User: The target is a bacterial HPr domain-containing protein: MIRQQIIIQNKLGLHTRAAAKLVDVAKRYESNIELIYRDRIVNAKSIMGVITLGAQKDSVVDVAIDGSDENVAFEALQKLVNEKFGED

The starting nanobody, numbered sequentially, is: ELQLVESGGGLVQAGGSLTVSCAASGFSVSTSIMGWSRQAPGKERELVAAINPDGIIFYADTVKGRFTISRDNAKNTLYLQMNSLKPEDTAMYYCAKSNDNPRSDGDYWGQGTQVTVSG

Predicted starting complex, target first:
Amino acid sequence: MIRQQIIIQNKLGLHTRAAAKLVDVAKRYESNIELIYRDRIVNAKSIMGVITLGAQKDSVVDVAIDGSDENVAFEALQKLVNEKFGED
Amino acid sequence: ELQLVESGGGLVQAGGSLTVSCAASGFSVSTSIMGWSRQAPGKERELVAAINPDGIIFYADTVKGRFTISRDNAKNTLYLQMNSLKPEDTAMYYCAKSNDNPRSDGDYWGQGTQVTVSG
């Protein structure tokens, strides 16, 4: 199990396109992946959960990952965030 | 048993208005992340609007200012009010509930209600 923080770095935050990219990456892995922000826990594989999370630039979002591929799943999510979801 | 039953679809002229409804059972709309998606023939499903329990709302850019998502907690029903309809809005409209199980990669969907906008 991994529990780590990511910091949203793109100007628009987890809006339409960024949220879709996050969900697409999350769906590639068998691990359970949750995003935790302001006491809400959402399934990272659900577009409606991610897009309504309300995470903005500079938001600190907890990521909880549990599964056999949890390490590579976290690396992929961290890489996506570091690349600002291909924006900016 | 979780059920989502859409209704209110139909044929409407461009510029007109229509409200579609989703009667939910087996769970509470007010404590769920809910939304509307649509699929036109030959196209991928598109998330149109979503609302979470805190009242945070998302709209696709293609419908902003024209569509309004809302819910009636007493009736356990989700709504999509569609104004200024365009032929491009023609699609099957699906009510959706976010899957709270992180082990699942799918949301729950109803059977859909057809909205057809004629020019």

Expert: All structures and outcomes here are model predictions, so experiments might show something different.

User: The first candidate makes the binder replacements I33V, I51F and A96P. Binder Ile33 rests on target Met48 and Gly49, binder Ile51 grazes target Thr52, and Ala96 meets target Met48. What happens?

Expert: The set is computed to be unfavorable, so the start remains the parent sequence. Val33 keeps target Met48 but loses Gly49, while the other two keep their contacts. Proline may also strain the base of CDR3.

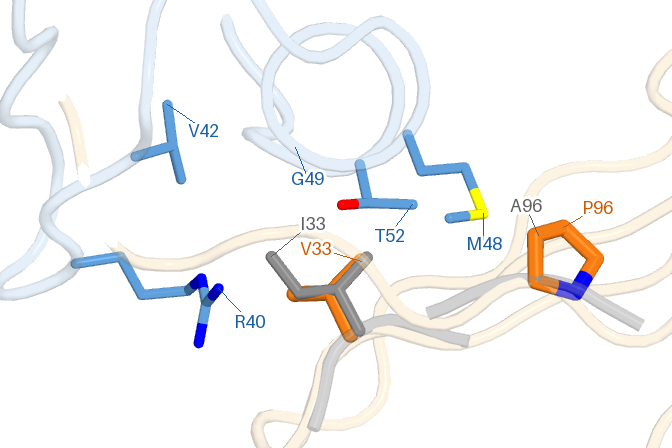
I33V and A96P near target Met48 and Gly49, with old side chains gray, new ones orange and target residues blue. Here and below, any dashes link polar atoms that lie close in one sampled model; the description keeps to bonds found in a majority of the models.

User: What about P53G, N101S and S104G? Binder Pro53 has no steady contact, while the Asn101 and Ser104 backbones hydrogen-bond to target Asn43.

Expert: This candidate is computed to be favorable and becomes the parent sequence. Ser101 keeps its bond, Gly104 only brushes target Lys45, and binder Asp107 gains packing against target Ser46. The contacts explain little, though glycine may let the loops settle more comfortably.

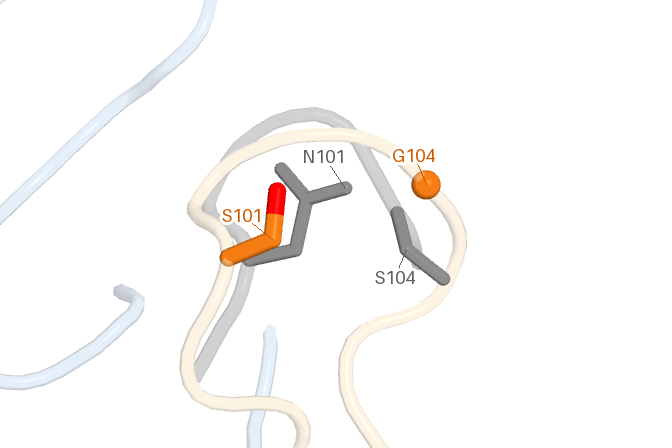
S104G and N101S, with no target residue close enough to draw.

User: And N52S with D107R? Binder Asn52 hydrogen-bonds to the backbone of target Thr52, and Asp107 bonds to target Ser46 while lying against Met48.

Expert: The pair is computed to be strongly unfavorable. Ser52 loses the bond and Arg107 has no stable contact. Serine is probably too short, and arginine cannot accept a hydrogen bond as aspartate does.

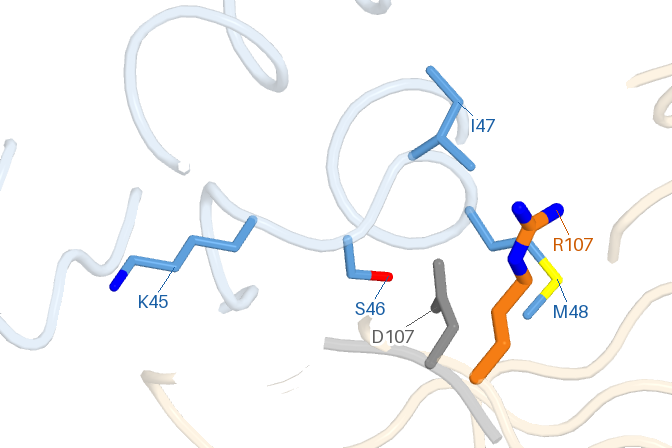
D107R near target Ser46 and Met48.

User: How do I33M, S98R and D105N fare? Binder Ile33 touches target Val42, Met48 and Gly49, Ser98 bonds to target Ser46, and Asp105 grazes target Lys27.

Expert: They are computed to be strongly unfavorable. Met33 reaches target Ile51 and Thr52, Arg98 trades its bond for packing on target Met48, and Asn105 brushes target Lys45. The longer side chains may displace CDR2, since binder Asn52 loses its bond and Asp54 its salt bridge to target Arg40.

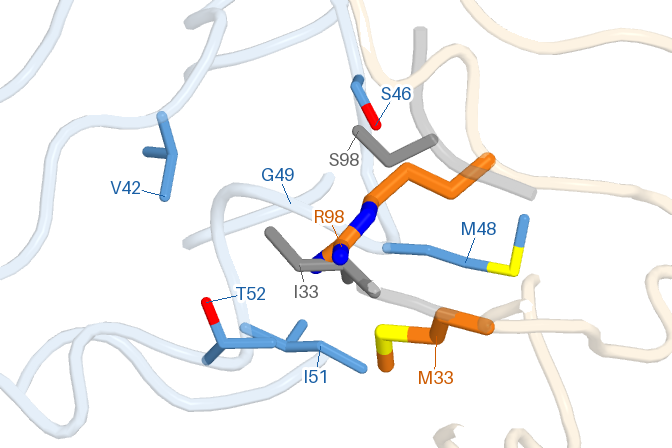
I33M and S98R near target Ser46, Met48 and Thr52.

User: Next come F58M and D105L. Binder Phe58 sits against target Ile51, and Asp105 lightly touches target Lys27.

Expert: The effect is computed to be very unfavorable. Met58 still meets target Ile51, and Leu105 grazes target Lys45, so contacts hardly explain it. Losing a rigid ring, or a negative charge near two lysines, may matter.

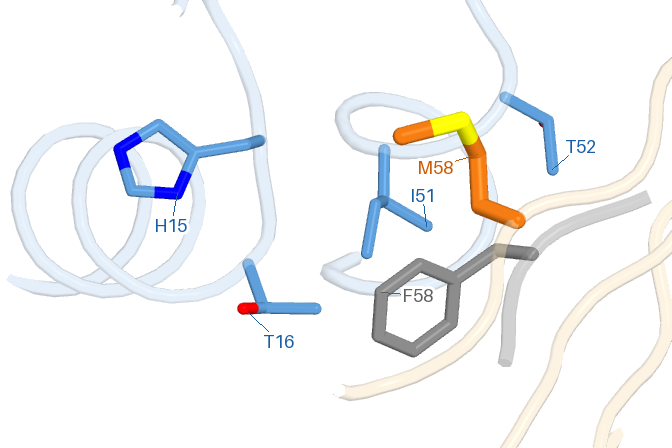
F58M near target Thr16 and Ile51.

User: What of S98F, G104R and D107E? Binder Ser98 and Asp107 both bond to target Ser46, and Gly104 brushes target Lys45.

Expert: Together they are computed to be strongly unfavorable. The binder cannot be placed reliably, so its new contacts are unknown. Larger side chains may crowd target Ser46.

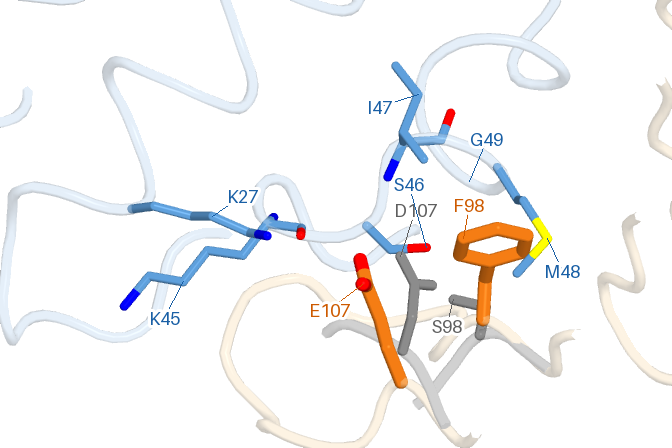
D107E and S98F laid onto the parent sequence's pose, near target Ser46 and Met48.

User: Suppose those two partners of target Ser46 undergo S98L and D107E instead?

Expert: That too is computed to be strongly unfavorable, with no dependable binding arrangement. Leucine lacks serine's hydroxyl and glutamate carries its charge farther out, which plausibly spoils a closely spaced polar site.

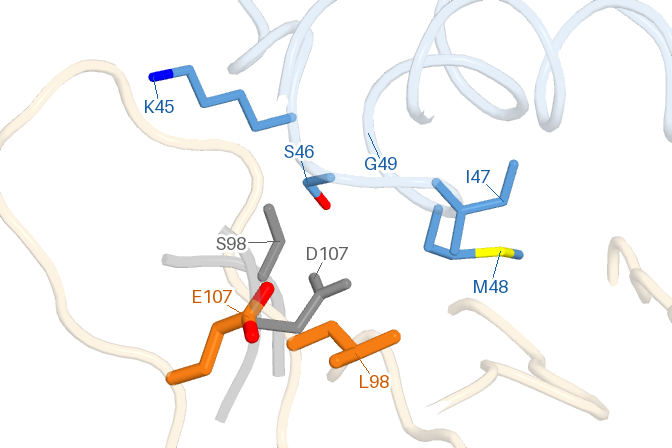
D107E and S98L near target Ser46 and Met48.

User: How about S101L and D107T? Binder Ser101 bonds through its backbone to target Asn43, and Asp107 engages target Ser46 and Met48.

Expert: These replacements are computed to be unfavorable. Both hydrogen bonds vanish, leaving faint contacts with target Asn43 and Met48. Threonine, though polar, probably lacks the reach and charge of aspartate.

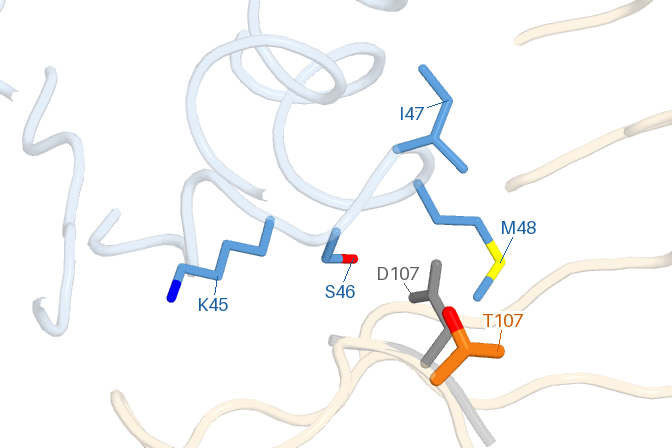
D107T near target Ser46 and Met48.

User: And S98D with G106S? Binder Ser98 bonds to target Ser46, while Gly106 skims target Asn43, Lys45 and Ser46.

Expert: The combination is computed to be unfavorable. Asp98 bonds to target Ser46, but binder Asp107 lets go of it, and Ser106 has no steady contact. The two carboxylates may repel each other and compete for one hydroxyl.

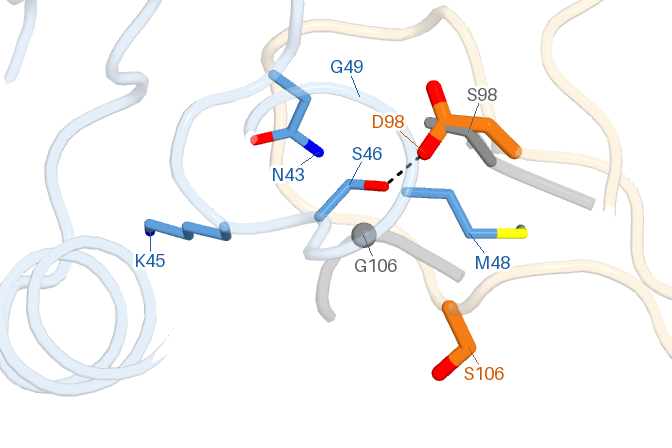
S98D and G106S near target Asn43, Lys45 and Ser46.

User: What follows from S98F, G106Y and D107E? The old residues all touch target Ser46, the glycine only lightly.

Expert: This candidate is computed to be very unfavorable. No trustworthy complex emerges, perhaps because three enlarged residues cannot fit where CDR3 runs close to the target.

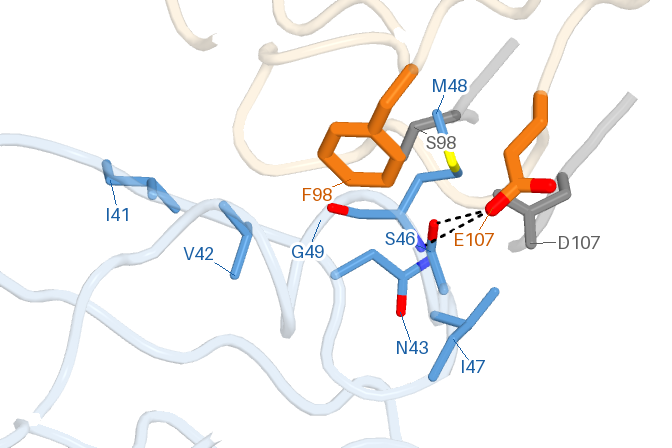
S98F and D107E near target Asn43, Ser46 and Met48.

User: Consider A50Y, F58V and D107Q. Binder Ala50 touches target Met48, Phe58 touches target Ile51, and Asp107 bonds to target Ser46.

Expert: They are computed to be strongly unfavorable, and the binder's placement is uncertain. Tyrosine could crowd the methionine, valine offers less surface and glutamine removes a charge, but these effects cannot be separated.

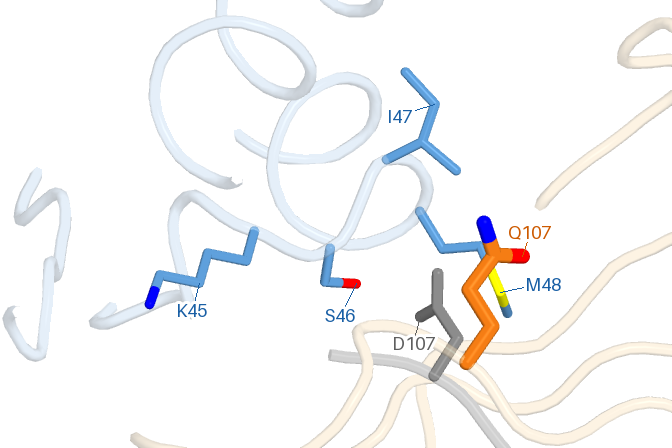
D107Q near target Ser46, Ile47 and Met48.

User: What about I33S and N99T? Binder Ile33 lies against target Val42, Met48 and Gly49, and Asn99 just reaches target Asn43.

Expert: The pair is computed to be strongly favorable and gives the new parent sequence. Ser33 touches the target only lightly, and the Thr99 backbone bonds to target Asn43. Binder Pro102 gains a backbone bond to target Lys45, while Arg103 and Asp105 settle against target Glu30 and Lys27. Less bulk at binder position 33 may let CDR3 seat better, and branched threonine may steady that loop, though neither replacement is isolated.

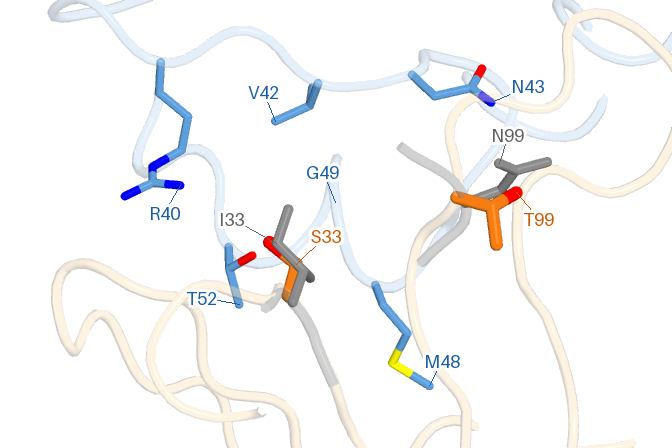
I33S and N99T near target Asn43, Met48 and Gly49.

User: Next are S28T, S33I and G104D. Binder Ser28 has no steady contact, Ser33 skims target Met48, Gly49 and Thr52, and Gly104 skims target Lys27 and Lys45.

Expert: The result is computed to be very unfavorable. Thr28 stays unengaged and Asp104 brushes target Asn43. Ile33 regains packing on target Met48 and Gly49, but binder Thr99 and Pro102 lose their backbone bonds. Either the restored bulk or the lost glycine could unseat CDR3.

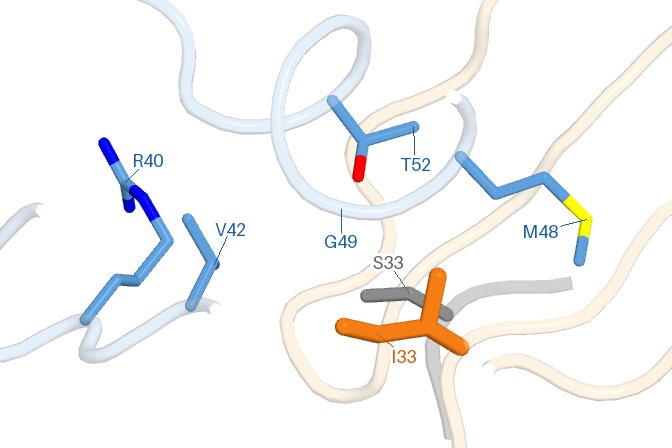
S33I near target Met48 and Gly49.

User: And N52S, P102Q and G106S? Binder Asn52 bonds to target Thr52, Pro102 rests on target Asn32, and the Pro102 and Gly106 backbones bond to target Lys45.

Expert: These are computed to be strongly unfavorable. Gln102 adds bonds to target Ile33 and Asn43, but binder positions 52, 98 and 106 lose theirs. New hydrogen bonds apparently do not make up for disturbing the existing network.

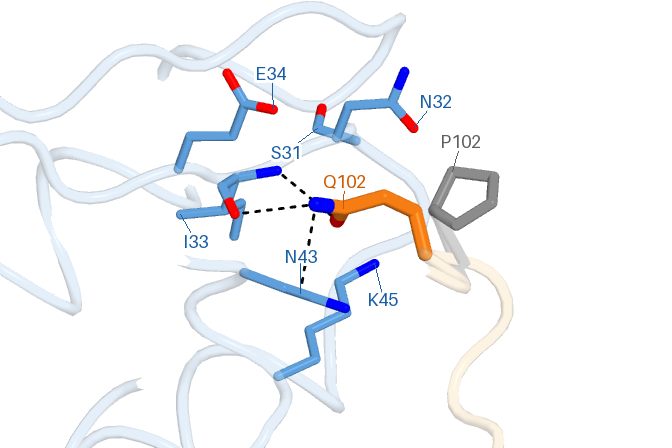
P102Q near target Asn32, Ile33 and Asn43.

User: How do N52T and T99Y fare? Binder Asn52 bonds to the backbone of target Thr52, and the Thr99 backbone bonds to target Asn43.

Expert: Their joint effect is computed to be very unfavorable. Both bonds go, as does the one from binder Pro102 to target Lys45. Threonine still touches target Thr52 but probably lacks the amide's reach, while tyrosine may shift CDR3.

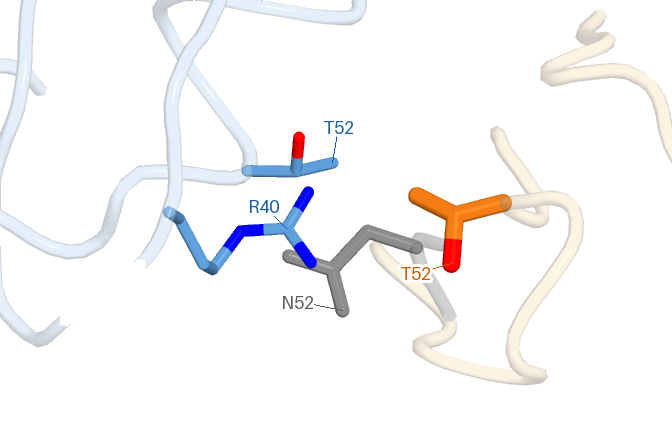
N52T near target Arg40 and Thr52.

User: What of G53E, F58T and G104V? Binder Gly53 has no stable contact, Phe58 covers target Thr16 and Ile51, and Gly104 grazes target Lys27 and Lys45.

Expert: The set is computed to be strongly unfavorable. Glu53 forms a salt bridge with target Arg40, and Thr58 and Val104 bond to target Ile51 and Asn43, respectively. However, packing on target Thr16 disappears, and binder Ser98 and Thr99 lose their bonds, which likely outweighs the gains.

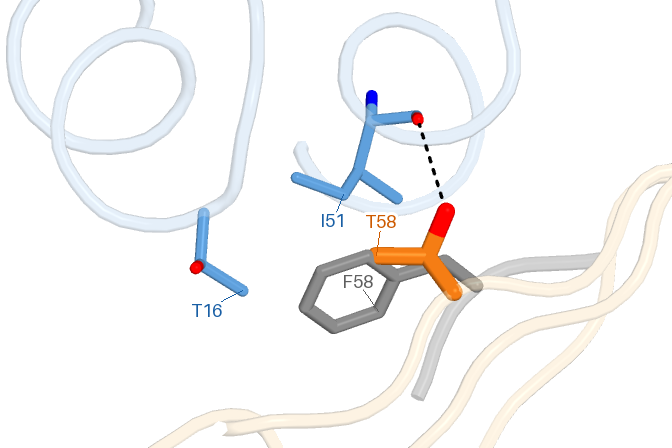
F58T near target Thr16 and Ile51.

User: Consider S33V with G106S. Binder Ser33 skims target Met48, Gly49 and Thr52, and Gly106 pairs backbone to backbone with target Lys45.

Expert: This candidate is computed to be very unfavorable. Val33 presses on target Met48 and Gly49, Ser106 disengages, and binder Asp105 loses its salt bridge to target Lys27. Extra bulk at either site may lift CDR3 away.

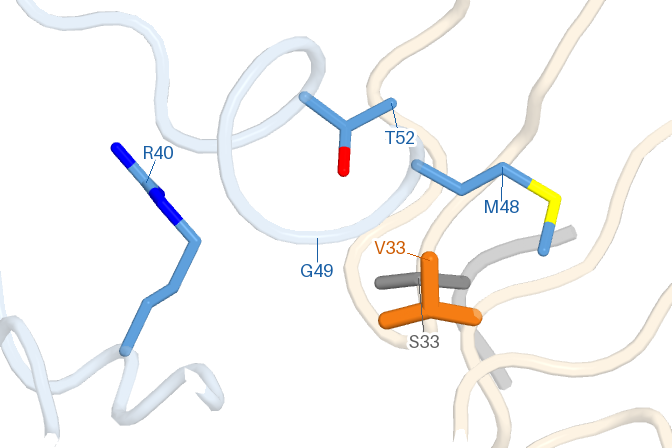
S33V near target Met48 and Gly49.

User: What about F58Y and T99N? Binder Phe58 lies on target Thr16 and Ile51, and Thr99 makes its backbone bond to target Asn43.

Expert: They are computed to be strongly unfavorable. Those contacts persist, and Tyr58 adds a bond to target Thr16, yet binder Ser98 loses its bond and Arg103 and Asp105 lose packing. Threonine may help shape CDR3, or the added hydroxyl may tilt the binder.

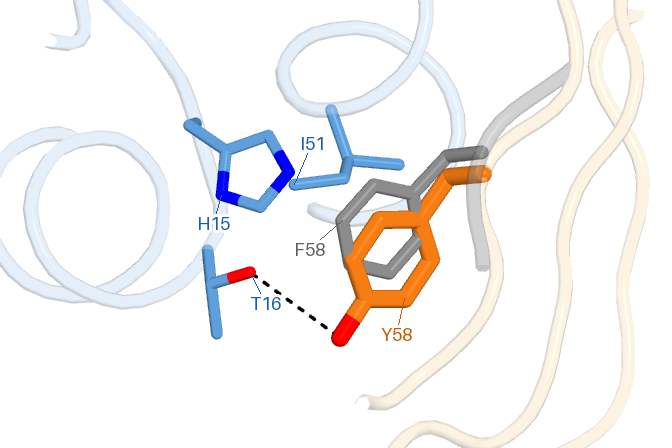
F58Y near target His15, Thr16 and Ile51.

User: And P102V with D107Y? Binder Pro102 contacts target Asn32 and Lys45, while Asp107 bonds to target Ser46 and the backbone of target Ile47.

Expert: The pair is computed to be strongly unfavorable, with no reliable placement. A bulky ring probably cannot stand in for the compact carboxylate, and losing proline may loosen the loop.

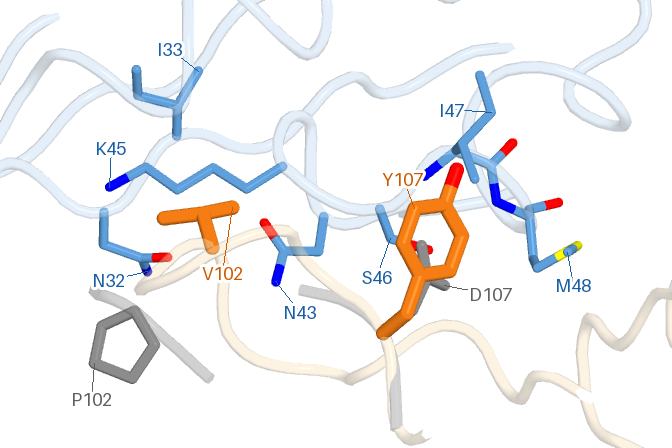
D107Y and P102V laid onto the parent sequence's pose, near target Asn32, Ser46 and Ile47.

User: Which design is best overall?

Expert: The best carries I33S, P53G, N99T, N101S and S104G, and is computed to be far more favorable than the start, with a confidently predicted interface: ELQLVESGGGLVQAGGSLTVSCAASGFSVSTSSMGWSRQAPGKERELVAAINGDGIIFYADTVKGRFTISRDNAKNTLYLQMNSLKPEDTAMYYCAKSTDSPRGDGDYWGQGTQVTVSG

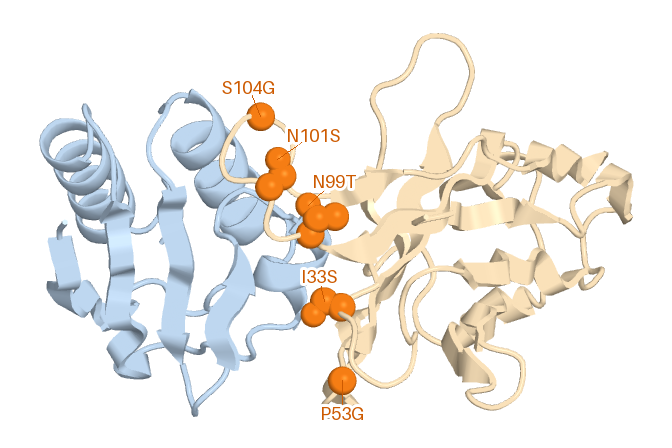
The final complex, with the target pale blue, the binder pale orange and side chains that differ from the start as orange spheres.

User: What does this target want from a binder?

Expert: The predictions favor a close-fitting, polar CDR3. Compact Ser98 and Asp107 hydrogen-bond to target Ser46, while the backbones of binder Thr99, Ser101, Pro102 and Gly106 engage target Asn43 and Lys45. Binder Arg103 and Asp105 supply opposite charges to target Glu30 and Lys27.

They also favor hydrophobic cover for target Met48 and Ile51, shared among binder Leu47, Phe58, Ala96 and Trp109. In CDR2, the Asn52 amide and nonpolar Ile56 meet target Thr52, and acidic Asp54 pairs with target Arg40.

On the binder, the predictions prefer small residues at 33, 104 and 106, and argue against enlarging Ser98 or replacing Asn52, Phe58 or Asp107. Since replacements always come in groups, these preferences are inferences. The recurring pattern is that a new contact does not pay when the existing CDR3 bonds are lost.